Nanobody mutants against a bacterial urease-associated protein

Target, a bacterial urease-associated protein: MLQMRPNCECCNKDLPNESAEARICTFECTFCADCADTRLKGVCPNCGGGFTVRPSRPERLLAKYPPSTERVYKPEGCGAAAA

Starting nanobody, numbered sequentially along the chain: QVQLQESGGGLVQAGGSLRLSCAASGRTDDTIAHGWYRQAPGKEREFVATIYTLGVTFYADSVKGRFTISRDNAKNTVYLQMNSLKPEDTAVYYCAAKLFGYHGYGYGSEEYYDYWGQGTQVTVSS

All structures and outcomes described here are computed predictions that have not been verified by measurement.

1. The first mutant changed the nanobody's L to I at position 54 and K to Y at position 98. In CDR2, L54 had rested on target G49, while K98 in CDR3 had grazed target P45 and N46. Calculations indicated that the pair disfavored complex formation, so the starting design remained the reference, the best design so far. I54 lay against target V43 instead, the pose shifted, and binder G101 lost its backbone hydrogen bond to target N46, which may explain the decline.

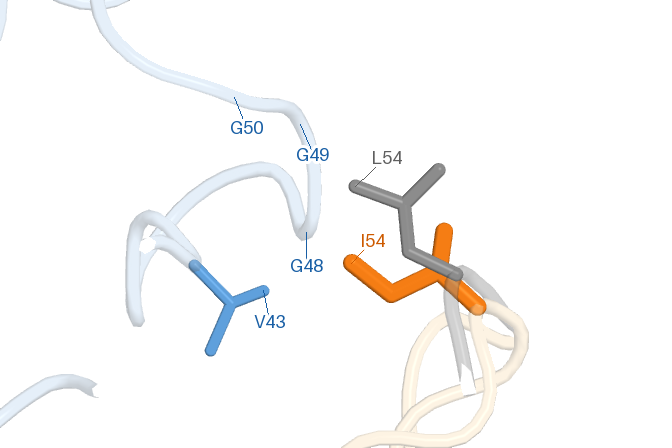
L to I at position 54, with the old side chain gray, the new one orange, and target V43, G48, G49 and G50 blue. Only one of the repeated predictions is pictured each time, with dashes for its possible hydrogen bonds; the description keeps to bonds found in a majority of the models.

2. The edits were L to R at position 54 and G to Y at position 104. L54 had contacted target G49, and G104 in CDR3 had brushed target K74, E76 and G77. Against the reference, predicted binding was about equivalent, and neither edit was kept. R54 still met target G49, Y104 formed a backbone hydrogen bond with target G77, and binder Y105 settled against target E76. Added contacts evidently did not guarantee a gain.

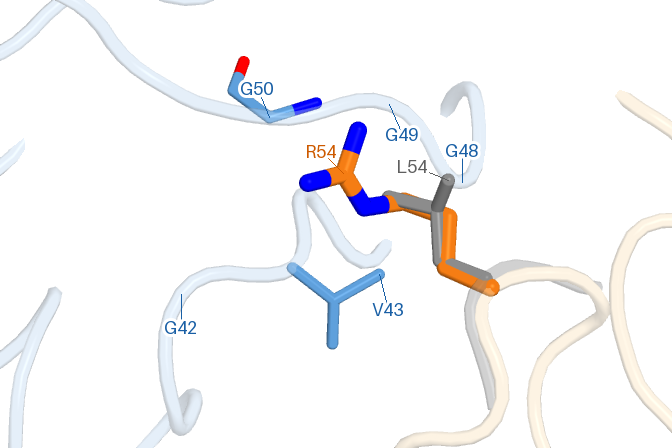
L to R at position 54, near target V43, G48 and G49.

3. This mutant changed G to P at position 101 and H to Q at position 103, both in CDR3. G101 had shared a backbone hydrogen bond with target N46, and H103 had just reached target K74. As far as predicted binding went, the pair was highly detrimental. No reliable pose emerged. Proline lacks a backbone NH and restricts loop shape, making it a plausible cause, although it was not tested alone.

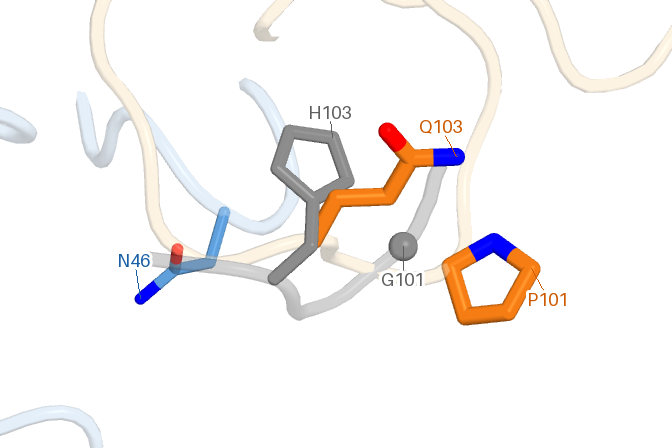
G to P at position 101 and H to Q at position 103, with target N46.

4. Next came F to Q at position 58 and Y to I at position 102. F58 in CDR2 had lain against target L40, K41 and V43, and Y102 in CDR3 against target F27, C29 and N46. For this pair, predicted binding was far lower. The nanobody could not be placed with confidence, perhaps because both aromatic rings had supplied important packing.

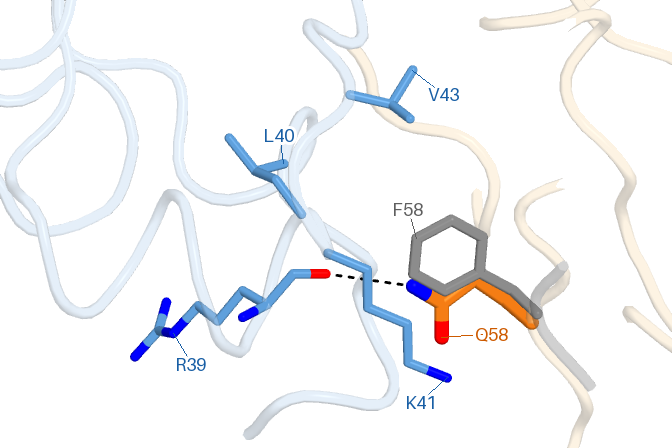
F to Q at position 58, near target R39, L40, K41 and V43.

5. A single edit changed V to Y at position 56, where the CDR2 valine had nestled against target K41 and V43. Calculations indicated that it strongly disfavored complex formation. The pose was uncertain, but the tyrosine ring was probably too bulky for this site.

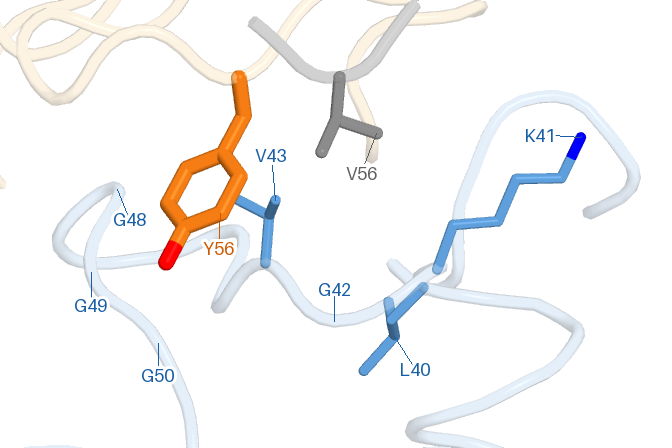
V to Y at position 56, near target K41, G42 and V43.

6. This mutant combined K to L at position 98 with Y to I at position 102. K98 had skimmed target P45 and N46, while Y102 had covered target F27, C29 and N46. Compared with the reference, it was predicted to bind worse. No dependable pose was found. The position 102 edit, shared with mutant 4, cast suspicion on losing the ring, though neither mutant isolated it.

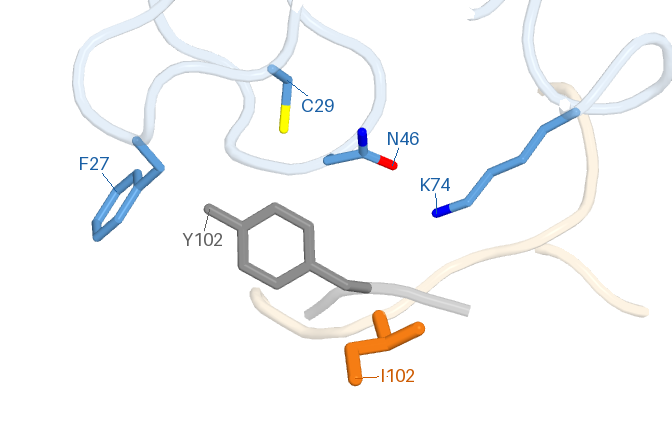
Y to I at position 102, near target F27, C29, N46 and K74.

7. Both edits lay in CDR2: Y to W at position 52 and F to Q at position 58. Y52 had touched target V43, and F58 target L40, K41 and V43. In terms of modelled binding, the pair was very detrimental. The arrangement of the complex was unresolved. Crowding by tryptophan, loss of phenylalanine's nonpolar face, or both could have been responsible.

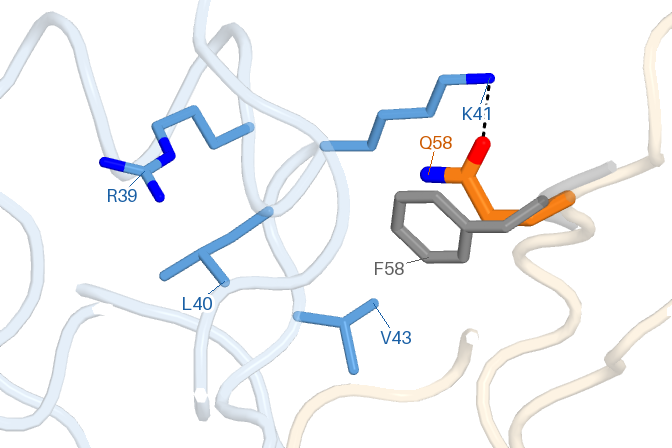
F to Q at position 58, with target R39, L40, K41 and V43.

8. In CDR3, the edits were Y to M at position 105 and G to H at position 106. Y105 had grazed target E76 and G77, and G106 had made a backbone hydrogen bond with that same glutamate. For these edits, expected binding was lower. M105 remained peripheral, while H106 gave up the bond and leaned on target G79. Binder Y107 lost its contacts with target G79 and A80, suggesting that the histidine displaced it.

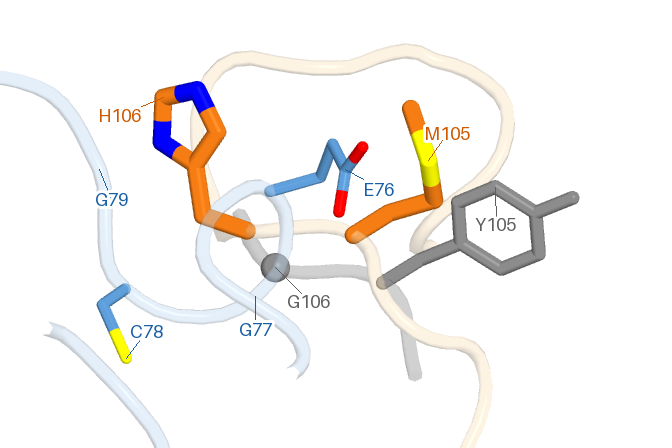
Y to M at position 105 and G to H at position 106, near target E76 through G79.

9. This mutant changed H to K at position 103 and Y to K at position 105. H103 had only brushed target K74, and Y105 target E76 and G77. Calculations indicated that the pair favored complex formation, and it became the reference. K105 formed a salt bridge with target E76, whereas K103 merely grazed target N46. Charge pairing was a plausible reason, but the edits were not separated.

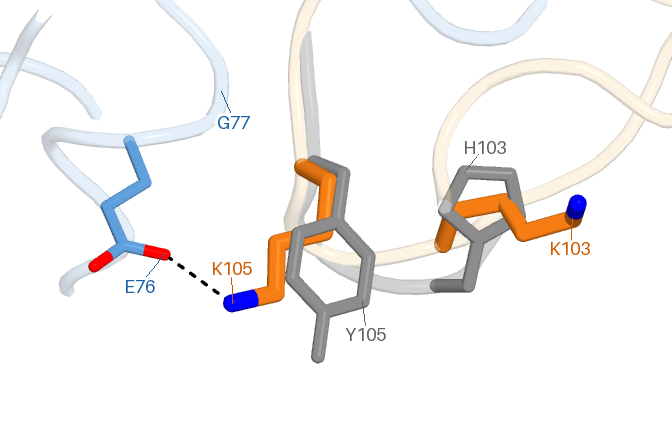
H to K at position 103 and Y to K at position 105, with target E76 and G77.

10. The edits were I to N at position 32 and Y to S at position 102. In the new reference, I32 in CDR1 had rested on target N46, C47 and G48, while Y102 had contacted target N46 and hydrogen-bonded to target E9. Against that reference, predicted binding was far worse. N32 hydrogen-bonded to the target backbone at N46 and C47, and S102 to target N46 and K74. These polar contacts apparently could not replace the packing of the original side chains.

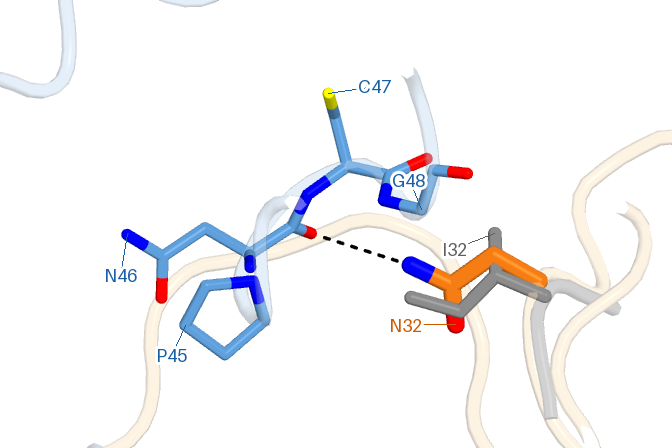
I to N at position 32, near target P45 through G48.

11. One CDR3 edit changed G to D at position 108, which had scarcely reached target G79 and A80. As far as predicted binding went, it was beneficial, and it joined the reference. D108 sat against target G79 and hydrogen-bonded to the backbone of target A80, probably securing a loosely held edge of the interface.

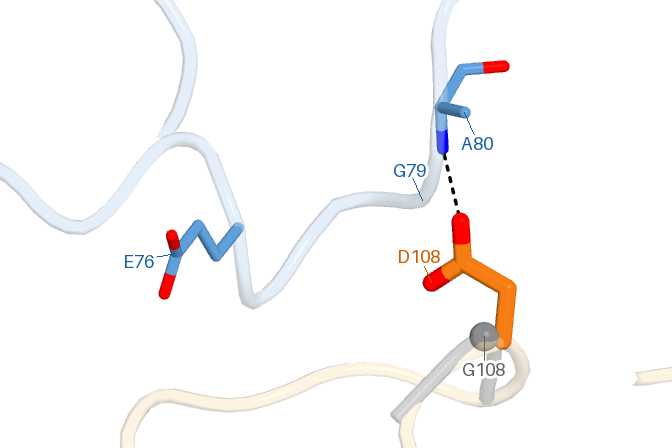
G to D at position 108, near target E76, G79 and A80.

12. This mutant changed V to R at position 56, whose valine had contacted target K41 and V43. For this edit, computed binding was far lower. No trustworthy pose resulted. As with tyrosine, size was a likely problem, perhaps compounded by positive charge beside target K41.

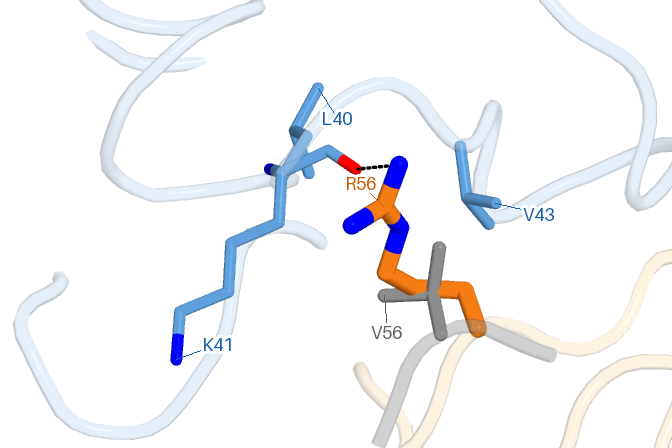
V to R at position 56, near target L40, K41 and V43.

13. The edit was I to R at position 32, where isoleucine had lain on target N46, C47 and G48. Calculations indicated that it strongly disfavored complex formation. The contacts could not be assigned reliably, but a long, charged side chain probably fitted poorly against this uncharged loop.

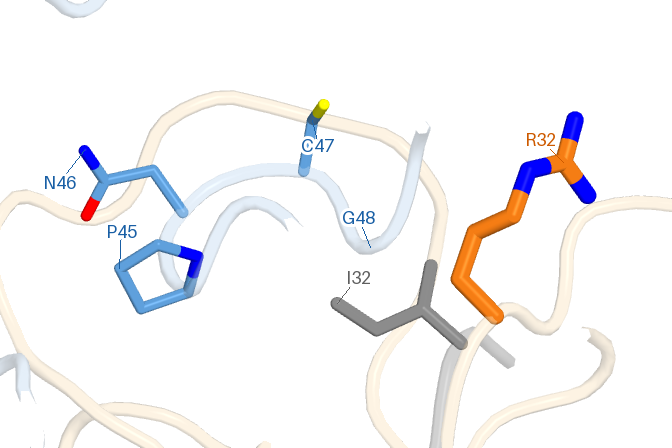
I to R at position 32, near target P45 through G48.

14. This mutant changed T to N at position 53 and G to M at position 104. T53 in CDR2 had skimmed target G48, and G104 target K74, E76 and G77. Predicted to bind better than the reference, it took its place. N53 made no consistent target contact, while M104 lay against target K74, to which binder K103 gained a backbone hydrogen bond. Binder K105 traded its salt bridge for packing on target E76. A closer fit around target K74 may have helped, although neither edit was tested alone.

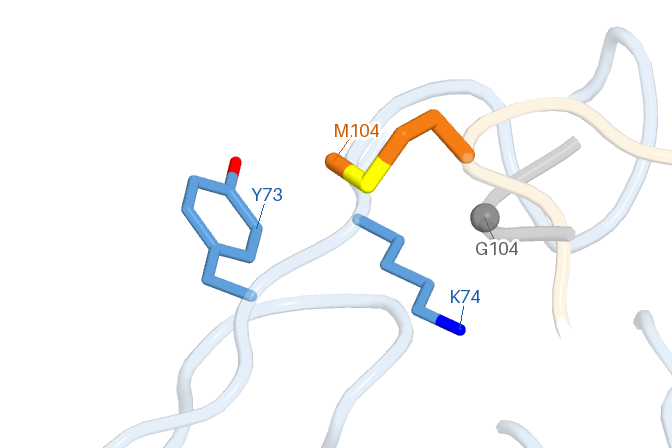
G to M at position 104, near target Y73 and K74.

15. The edits were V to Q at position 56 and D to N at position 108. V56 had touched target K41 and V43, and D108 target G79 and the backbone of A80. In terms of expected binding, the pair was roughly neutral and was not kept. Q56 preserved valine's contacts, N108 lost the hydrogen bond to target A80, and binder K105 regained its salt bridge. Glutamine, uncharged and smaller than tyrosine or arginine, seemed tolerable, though opposing effects could have cancelled.

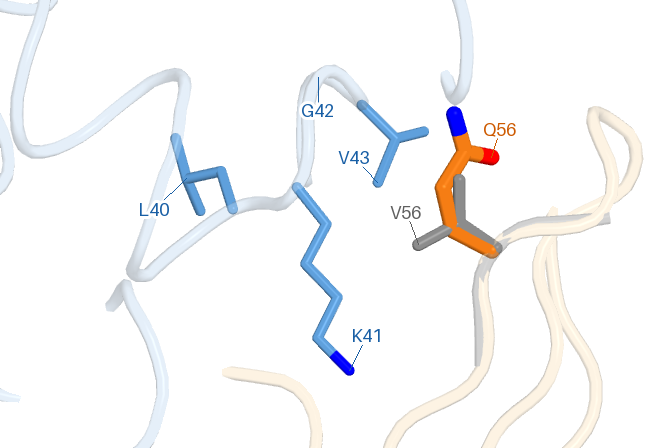
V to Q at position 56, near target L40 through V43.

16. This mutant paired I to F at position 32 with D to N at position 108. I32 had rested on target C47 and G48, and D108 had engaged target G79 and A80. For this pair, predicted binding was lower. F32 spread across target P45 through G48, and N108 kept the hydrogen bond to target A80. The contacts did not explain the decline.

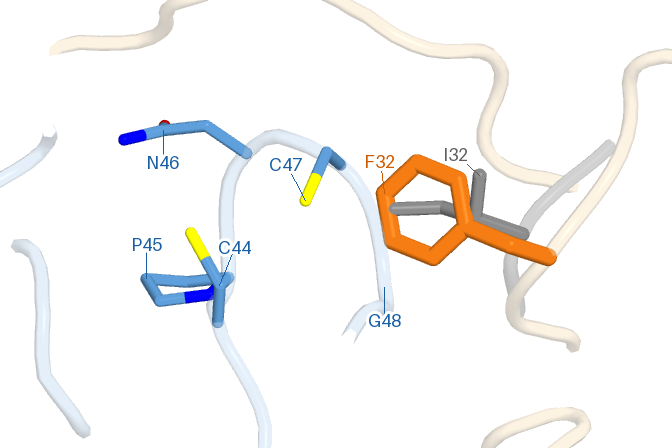
I to F at position 32, near target C44 through G48.

17. The edits were F to P at position 58 and Y to I at position 112. F58 had covered target L40 and K41, while Y112 in CDR3 had lain against target P45 and hydrogen-bonded to its backbone. As far as modelled binding went, the pair was highly detrimental. No convincing pose emerged. Proline may have distorted the binder's strand, and isoleucine lacked tyrosine's ring and hydroxyl.

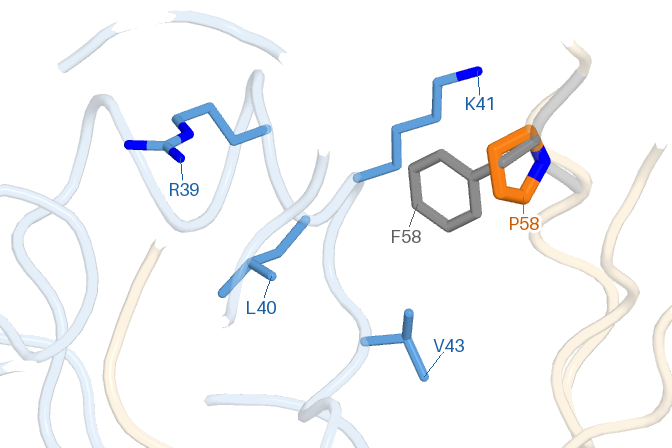
F to P at position 58, laid onto the reference's pose, near target R39, L40, K41 and V43.

Mutant 14 was the best overall and was predicted to bind far better than the start. It carried T to N at position 53, H to K at 103, G to M at 104, Y to K at 105 and G to D at 108.

Its sequence: QVQLQESGGGLVQAGGSLRLSCAASGRTDDTIAHGWYRQAPGKEREFVATIYNLGVTFYADSVKGRFTISRDNAKNTVYLQMNSLKPEDTAVYYCAAKLFGYKMKGYDSEEYYDYWGQGTQVTVSS

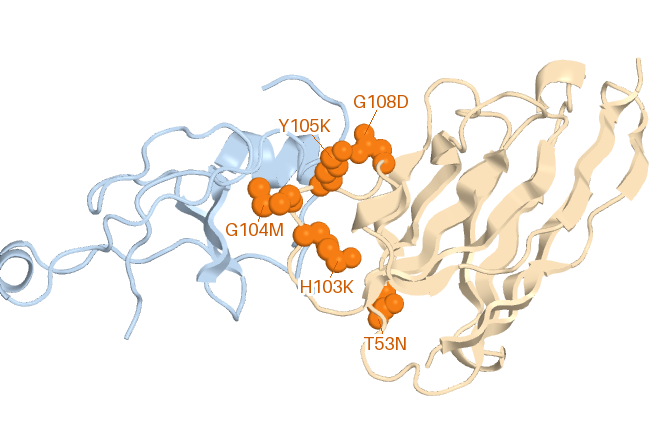
The whole final complex, with the target pale blue, the binder pale orange, and side chains that differ from the start as orange spheres.

Against the target's L40 to G49 stretch, the predictions favored keeping a largely nonpolar binder surface: isoleucine at 32, a modest, uncharged side chain at 56, and aromatic rings at 52, 58, 102 and 112. The evidence for those rings came only from paired edits, as did that for glycine at 101 and 106, which made backbone hydrogen bonds to target N46 and E76. Binder T57, F100 and Y107 also made contacts but were never varied.

The predicted gains came with CDR3 edits facing target K74 to A80: lysines at 103 and 105 together, methionine at 104 alongside asparagine at 53 in CDR2, and aspartate at 108, the only gain isolated to one edit. The predictions argued against tyrosine or arginine at 56 and arginine at 32 and, less directly, against proline at 58 or 101, histidine at 106, and trading established packing for small polar side chains.